# Side-chain replacements in a minibinder against a lipoprotein carrier protein

The starting design was a helical minibinder of 74 residues, modelled against the outer-membrane lipoprotein carrier protein of Betaproteobacteria. Its first and third helices, and the loop following the first, sat against a site built largely from strands. All structures and outcomes here are computed predictions, and none has been checked by experiment.

Target sequence: MKRLLTAILIAGSASAAMADGLKSLESFMKNAQAGKADFTQSVTSPPKSGQEARTKVSSGSFEFQRPGKFRFNYTKPFEQLIVADGKTLWLYDADLNQVTERAQAQVLGSTPAAILTSATDLKALKADFELGNQPDADGLEWVLASPRQKGGQLKSVRIGFTPEGKLAALDIEDSFGQRSLMQFKGLQTQASLPASTFHFTVPKGADVLKQ

Starting binder sequence: DEYLKELFDRVIEELDNRKYVFGASYDDMYDLFLKFMDKYGDEFELDGIEVEEIPDEKFKALLREFILFVLENL

Predicted complex (target, then binder):
């Protein structure tokens, strides 16, 4: 009797614990107003004739605040900084000592997490993407986000959540066959971050290229 | 022709590594690159240098100027 009741409760709990990735995405979009994490990013380019596909790894820290504010601080292998304050996006390339400044509204898909942080809620995200659950894989619950408008830079985005509902991965395929897997570590969400987090100051002596 | 395509493939790889996104296809970027090299390519003094052997400072100079050219012409 105890084993039978436990099996029934486990089946019911498994049904609730198998709540789809869309529920985790909805909760993330609603509740994660700001946050920070470390990340690794693996980019695999399509193979060239006679060559195997190459995978390049980078790492750094990520911070965001809704709507539309984010910071990517790439520290390995190249020092690069991407800051978006909700209006302007800056890309700083330390090796070139060069800053590219662009209107944020004109730069779609420039960073993987911008897709999730630029929308105010799930409804806004659904306006641009068709969302669907994917099979569980690699310990994560996956959502496929497919752009409704064809012919853009993105082919698809897969969004991975832990069983606890935490954002863990973004797996992006662009229209040119490049695949980018971003994996977050130690994601911490909070109500807000200091405003200075999303402030960008042009480094001394850097060239500024404005589009 | 073959040299320019090899050079461009290296340029595109570096732009991707450095997270530059211009919202343009590979073919559109290549057309811009051909125009860029026609106007400014001689300034980089690449005659007789294999793509893999381009000194790092020359390649970075070319890359910086091409980024500017793309931003001015997209």
């Amino acid at each position: 009797m105890k084993r039978l009741l436990t099996a029934i409760l486990i089946a019911g709990s498994a049904s609730a614990a198998m709540a789809d990735g869309l529920k985790s995405l909805e909760s993330f979009m609603k509740n994660a107003q700001a946050g920070k994490a470390d990340f690794t990013q693996s980019v695999t380019s399509p193979p060239k004739s006679g060559q195997e596909a190459r995978t390049k790894v980078s790492s750094g820290s990520f911070e965001f605040q809704r709507p539309g504010k984010f910071r990517f601080n790439y520290t390995k292998p190249f020092e690069q900084l991407i800051v978006a304050d909700g209006k302007t996006l800056w890309l700083y390339d330390a090796d070139l000592n060069q800053v590219t400044e662009r209107a944020q509204a004109q730069v779609l898909g420039s960073t993987p997490a911008a897709i999730l942080t630029s929308a105010t809620d799930l409804k806004a995200l659904k306006a641009d993407f068709e969302l669907g659950n994917q099979p569980d894989a690699d310990g994560l619950e996956w959502v496929l986000a497919s752009p409704r408008q064809k012919g853009g830079q993105l082919k698809s985005v897969r969004i991975g959540f832990t069983p606890e509902g935490k954002l863990a991965a973004l797996d992006i395929e662009d229209s040119f066959g490049q695949r980018s897997l971003m994996q977050f570590k130690g994601l911490q969400t909070q109500a807000s971050l200091p405003a200075s987090t999303f402030h960008f100051t042009v480094p001394k002596g850097a060239d500024v290229l404005k589009q | 022709d073959e040299y320019l395509k090899e050079l461009f493939d290296r340029v595109i790889e570096e732009l991707d590594n450095r997270k530059y996104v211009f919202g343009a296809s590979y073919d559109d970027m290549y057309d811009l690159f051909l125009k860029f090299m026609d106007k400014y390519g001689d300034e980089f003094e690449l005659d007789g240098i294999e793509v893999e052997e381009i000194p790092d400072e020359k390649f970075k100079a070319l890359l910086r100027e091409f980024i500017l050219f793309v931003l001015e012409n997209l």

On binder helix 1, E13 formed salt bridges with target R54 and K56, and R18 with target D93 and D95. In the loop, K19 and Y20 lay against target Y74 and L91, respectively. Helix 3 covered target L96 with K60, L63 and R64, and target L209 with I67, L68 and L71. Each candidate was compared with the working design, meaning the best sequence up to that point.

## L71I

Binder L71, near the end of helix 3, rested against target L209 and Q211. Set against the starting design, L71I was predicted to be far worse. The candidate could not be placed reliably on the target, so there were no new contacts to read. Branching closer to the backbone may have disturbed the helix or its fit. Leucine stayed.

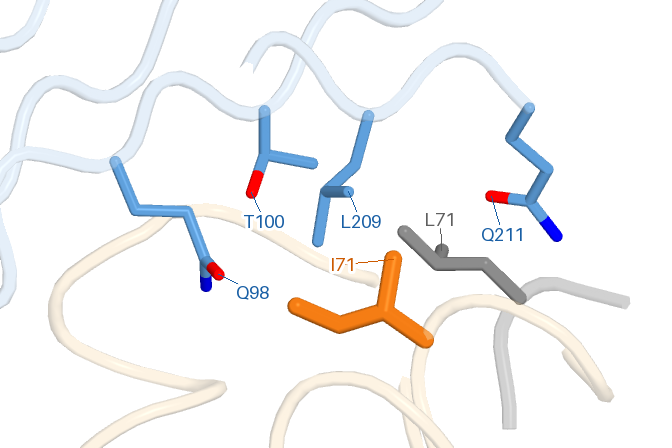
L71I overlaid on the earlier pose, with the old side chain gray, the new one orange, and target Q98, T100, L209 and Q211 blue. The close-ups each come from a single predicted structure, whose polar contacts are dashed; the description keeps to bonds found in a majority of the models.

## L68V

About a turn earlier, binder L68 also touched target L209. The sequence containing L68V was predicted to bind more tightly and became the working design. Valine kept the same partner, so the contacts did not explain the gain, although the smaller hydrophobic group may have fitted more comfortably.

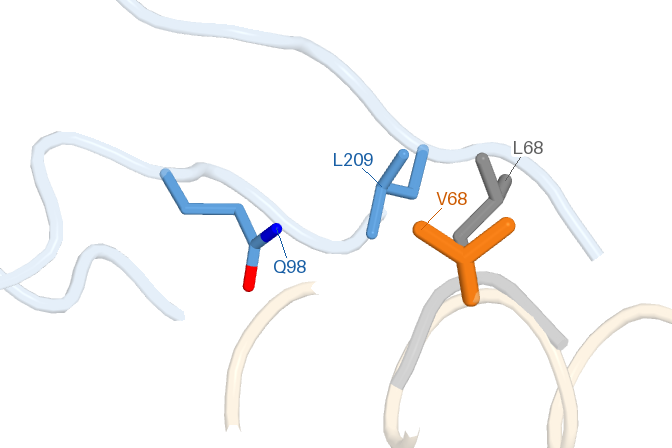
L68V beside target Q98 and L209.

## V21F

In the binder loop, V21 touched target S110 and hydrogen-bonded through its backbone to target R102. On this prediction, V21F would make binding stronger, and it was carried forward.

Phenylalanine kept those contacts and also reached target T111 and Q153. Binder G23 gained a backbone-to-backbone hydrogen bond with Q153, while binder D16 lost its bond to target Q178. The ring probably filled space between the target's loops that valine could not reach.

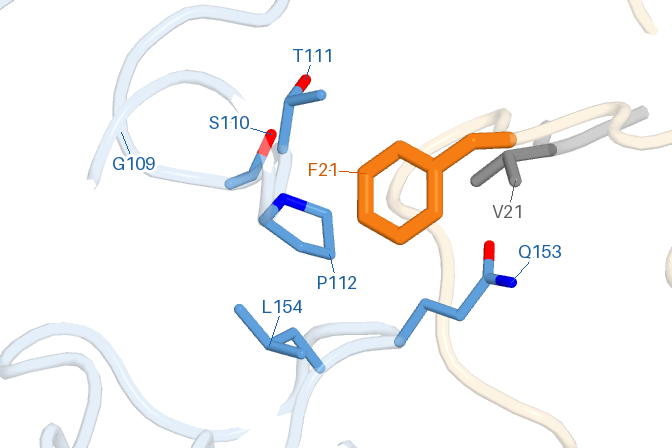
V21F among target S110, T111, P112, Q153 and L154.

## E53D

Binder E53, in the loop before helix 3, had no steady contact with the target. Compared with the working design, E53D came out far worse in the prediction and was dropped. No dependable binding arrangement emerged, and the contacts offered no explanation. Shortening the side chain while keeping its charge might have altered the binder's own loop.

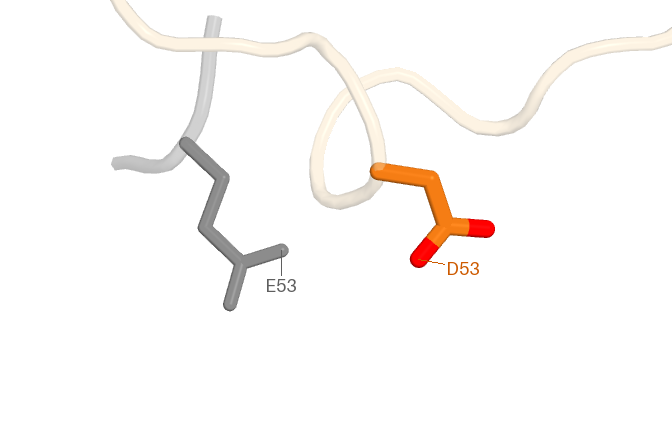
E53D overlaid on the earlier pose, with no target residue near enough to draw.

## F22Q

Binder F22 hydrogen-bonded through its backbone to target R102 and Q153. The sequence containing F22Q was predicted to bind far more loosely, so phenylalanine stayed.

Glutamine only grazed target S110 and Q178, and the backbone bonds were gone. The binder shifted, gaining contacts with target K56 and F78 while its I12 left target F176. The aromatic side chain may have held the loop in the shape that its backbone bonds required.

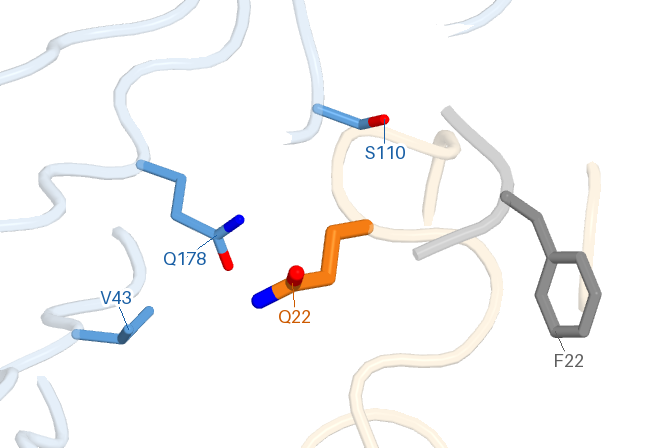
F22Q near target V43, S110 and Q178, with the old binder overlaid on the new pose.

## K19G

Binder K19, at the start of the loop, lay along target Y74 and Q80. On this prediction, K19G would make binding weaker, and it was not kept. Glycine scarcely reached target Q80, I82 and L91, although the backbone of binder R18 gained a hydrogen bond to Q80. Removing lysine's long chain probably cost contact surface and loosened the loop.

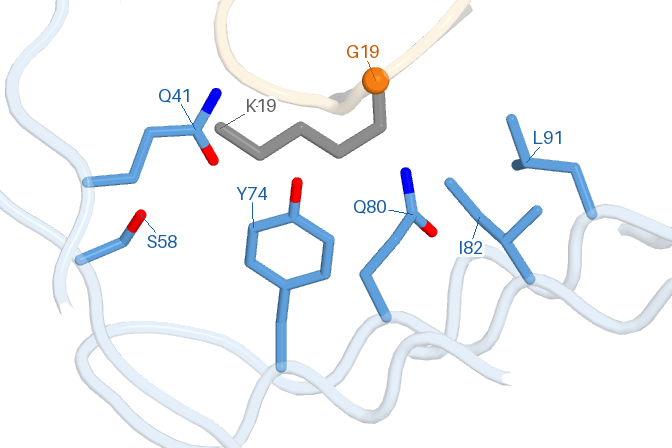
K19G with target Y74, Q80, I82 and L91.

## D16T/S25H

Binder D16, on helix 1, touched target Q178 and sat close to the like charge of target D174. Binder S25 only brushed the target loops at G151 to Q153, S175 and F176. Against the working design, D16T/S25H was predicted to be far better, and both replacements were carried forward.

Threonine met target V43 and Q178, while histidine settled against G151, G152 and S175. Binder K19, Y20 and Y26 also gained contacts. Relief of charge repulsion and fuller packing against the loops were both plausible causes, but neither replacement was tried alone, so the credit could not be divided.

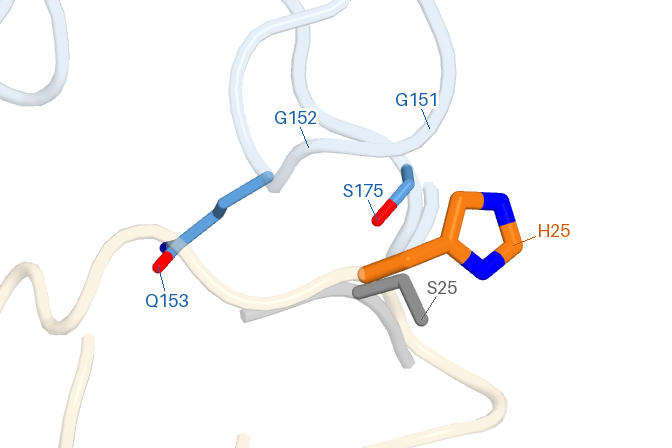
S25H beside target G151, G152, Q153 and S175.

## R18N

At the end of helix 1, binder R18 formed salt bridges with target D93 and D95 and leaned on L96. The sequence containing R18N was predicted to bind far more loosely and was set aside.

Asparagine touched target L91 and hydrogen-bonded to D93. The binder moved, taking its T16 away from target V43 and Q178. A short, neutral amide apparently could not stand in for a long, positive side chain at this acidic patch.

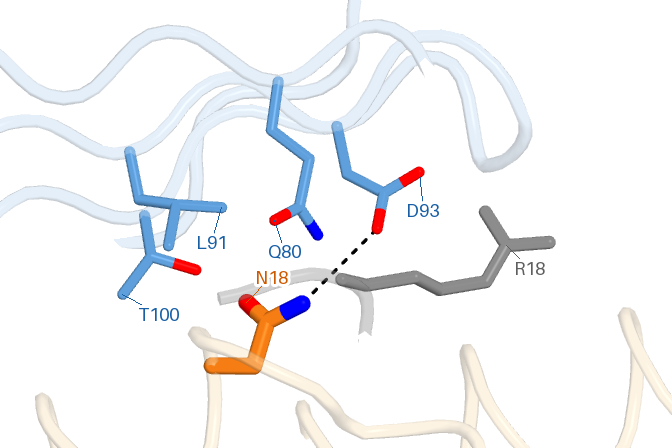
R18N near target Q80, L91, D93 and T100, with the old binder overlaid on the new pose.

## Y26S

Binder Y26, on helix 2, lay against target S175 and F176, with a backbone hydrogen bond to S175. On this prediction, Y26S would leave binding about the same, and the working design kept tyrosine.

Serine preserved those contacts and added a hydrogen bond to the backbone of S175. Elsewhere, binder F8 reached target F176, while binder F21 lost target T111 and P112. Either the tyrosine ring contributed little or these changes offset one another.

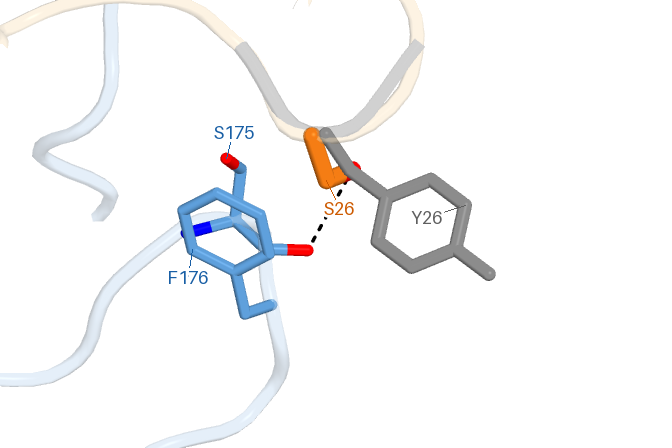
Y26S beside target S175 and F176.

## R18S

This candidate put serine in place of binder R18, the partner of target D93, D95 and L96. Relative to the working design, R18S was computed to be far worse, and arginine stayed. Serine hydrogen-bonded to D93 but could form no salt bridge, and neighbouring binder K19 lost target Q41 and S58. As with asparagine, the loss of charge and reach was the likely cause.

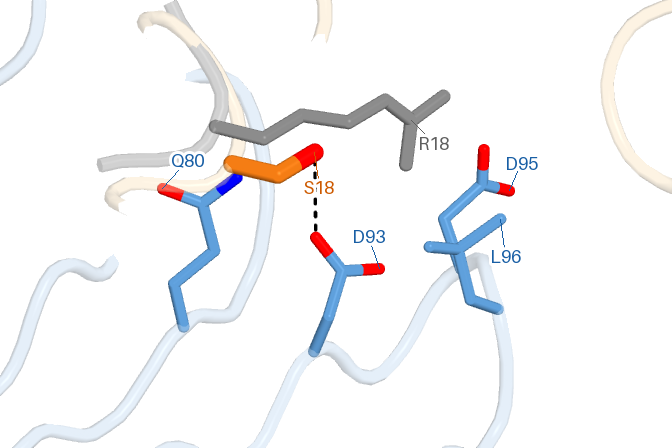
R18S with target Q80, D93, D95 and L96.

## N17E/Y20D

Binder N17, on helix 1, touched target K56, while loop residue Y20 rested on target L91 and hydrogen-bonded to Q98. The sequence containing N17E/Y20D was predicted to bind far more loosely, and neither replacement was kept.

Glutamate made a salt bridge with K56 and touched target F78, but aspartate hardly reached L91, and the binder shifted. Placing a small carboxylate by a hydrophobic residue may have outweighed the new ion pair, though this candidate could not separate the two effects.

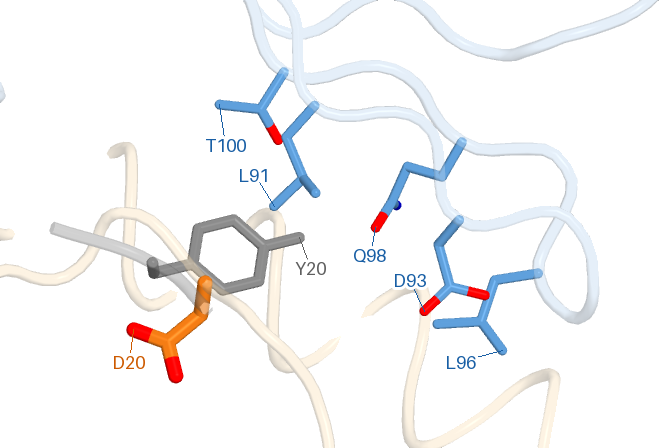
Y20D among target L91, D93, L96, Q98 and T100.

## K19G/A24L

Binder K19 now lay against target Q41 and Y74 and hydrogen-bonded to S58. Further along the binder loop, A24 only skimmed target G152, Q153, S175 and F176. On this prediction, K19G/A24L would make binding weaker, and the pair was dropped.

Glycine gave up lysine's contacts, and leucine engaged the target no more closely than alanine had. Binder Y20 switched its hydrogen bond from target Q98 to D93. The earlier K19G result suggested that losing lysine was the main cost.

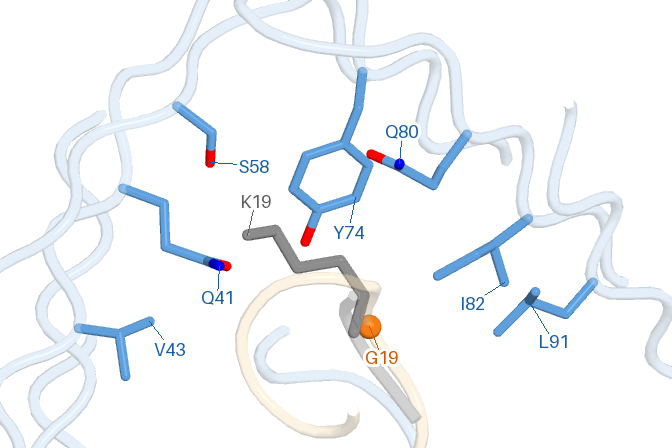
K19G, from the K19G/A24L candidate, with target Q41, S58, Y74, I82 and L91.

## Y20N

Here binder Y20, which contacted target L91 and Q98, was replaced alone. Against the working design, the prediction for Y20N was far worse, so tyrosine stayed.

In a shifted pose, asparagine instead touched target Y74 and hydrogen-bonded to Q80, and helix 1 lost contacts with target V43, S45 and F176. The same losses had accompanied N17E/Y20D, suggesting that the large ring on L91 helped keep the whole binder in register.

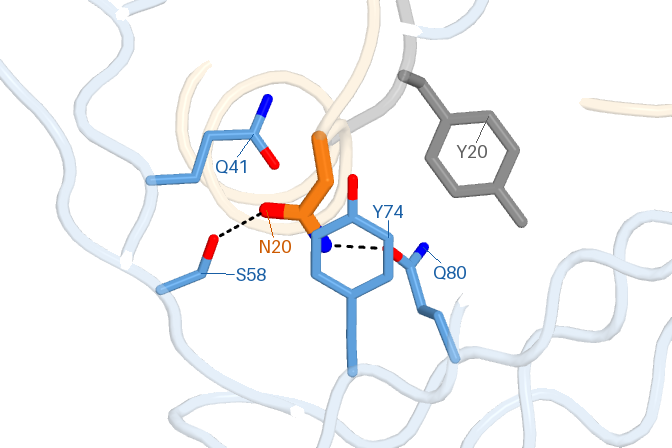
Y20N near target Q41, S58, Y74 and Q80, with the old binder overlaid on the new pose.

## R18W

Tryptophan replaced binder R18, which paired with target D93 and D95 and touched L96. The sequence containing R18W was predicted to bind far more loosely and was not kept.

The indole lay against target L91, D93 and T100 and hydrogen-bonded to D93, but the salt bridges disappeared and the binder moved. Small and bulky neutral residues had now fared alike despite bonding to D93, which pointed to positive charge as the missing property.

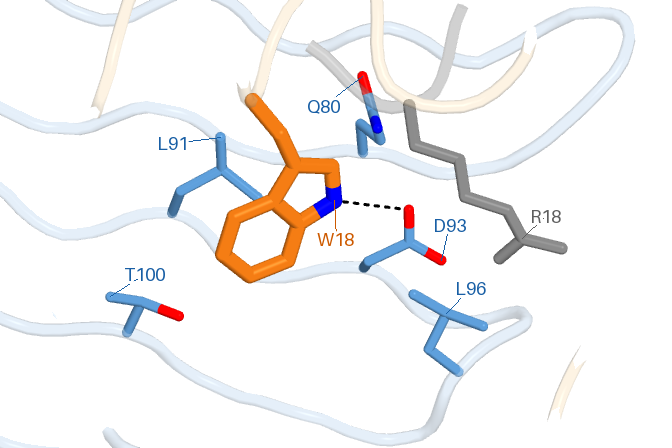
R18W near target L91, D93, L96 and T100, with the old binder overlaid on the new pose.

## K19G on the D16T/S25H background

Binder K19, in contact with target Q41, S58 and Y74, was replaced again, this time with A24 unchanged. On this prediction, K19G would make binding weaker, and lysine stayed.

Glycine made only glancing contact with target Y74, I82 and L91. Binder E6 and E14 gained salt bridges with target K48 and K56, but binder R18 lost target L96 and binder Y20 lost target Q98. Glycine alone was thus enough for a predicted loss, probably through reduced packing and a more flexible loop.

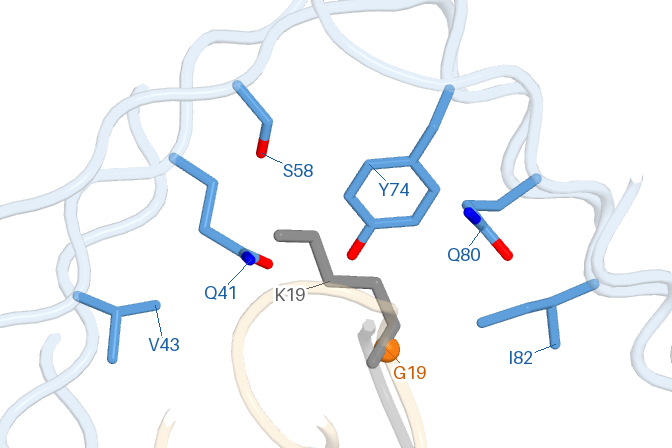
K19G with target Q41, V43, S58, Y74, Q80 and I82.

## The final design and what this target wants

The best design in the series carried D16T/V21F/S25H/L68V. It ranked far above the start, and its interface was predicted with confidence.

Final binder sequence: DEYLKELFDRVIEELTNRKYFFGAHYDDMYDLFLKFMDKYGDEFELDGIEVEEIPDEKFKALLREFIVFVLENL

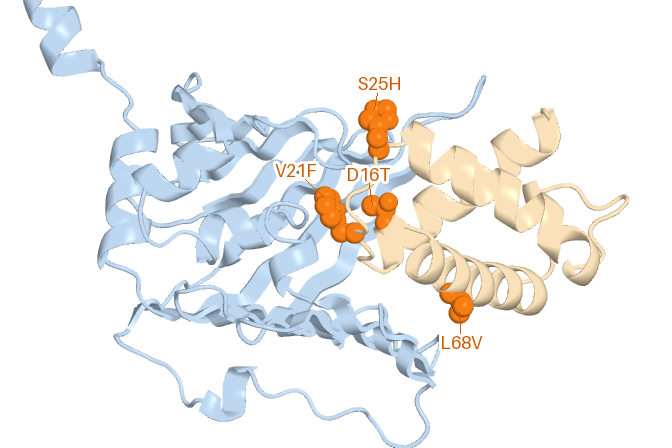
The whole final complex, with the target pale blue, the binder pale orange, and the side chains that differ from the start as orange spheres.

The predictions favored an interface centred on the end of binder helix 1 and the loop after it. They preferred arginine at 18 facing target D93 and D95, lysine's long chain at 19 along target Y74, and aromatic residues at 20 to 22. Of these, Y20 covered target L91, F21 fitted between the target's loops, and F22 probably supported the backbone bonds to target R102 and Q153.

Neutral threonine at 16 and histidine at 25 were favored as a pair, while position 26 accepted either tyrosine or serine. On helix 3, the preferred partners for target L209 were valine at 68 and leucine at 71.

The predictions argued against neutral residues at 18, glycine at 19, and smaller polar residues at 20 or 22, even when new contacts appeared elsewhere. They also gave reason to check conservative replacements, since L71I and E53D both brought large predicted losses, the latter at a position with no steady target contact.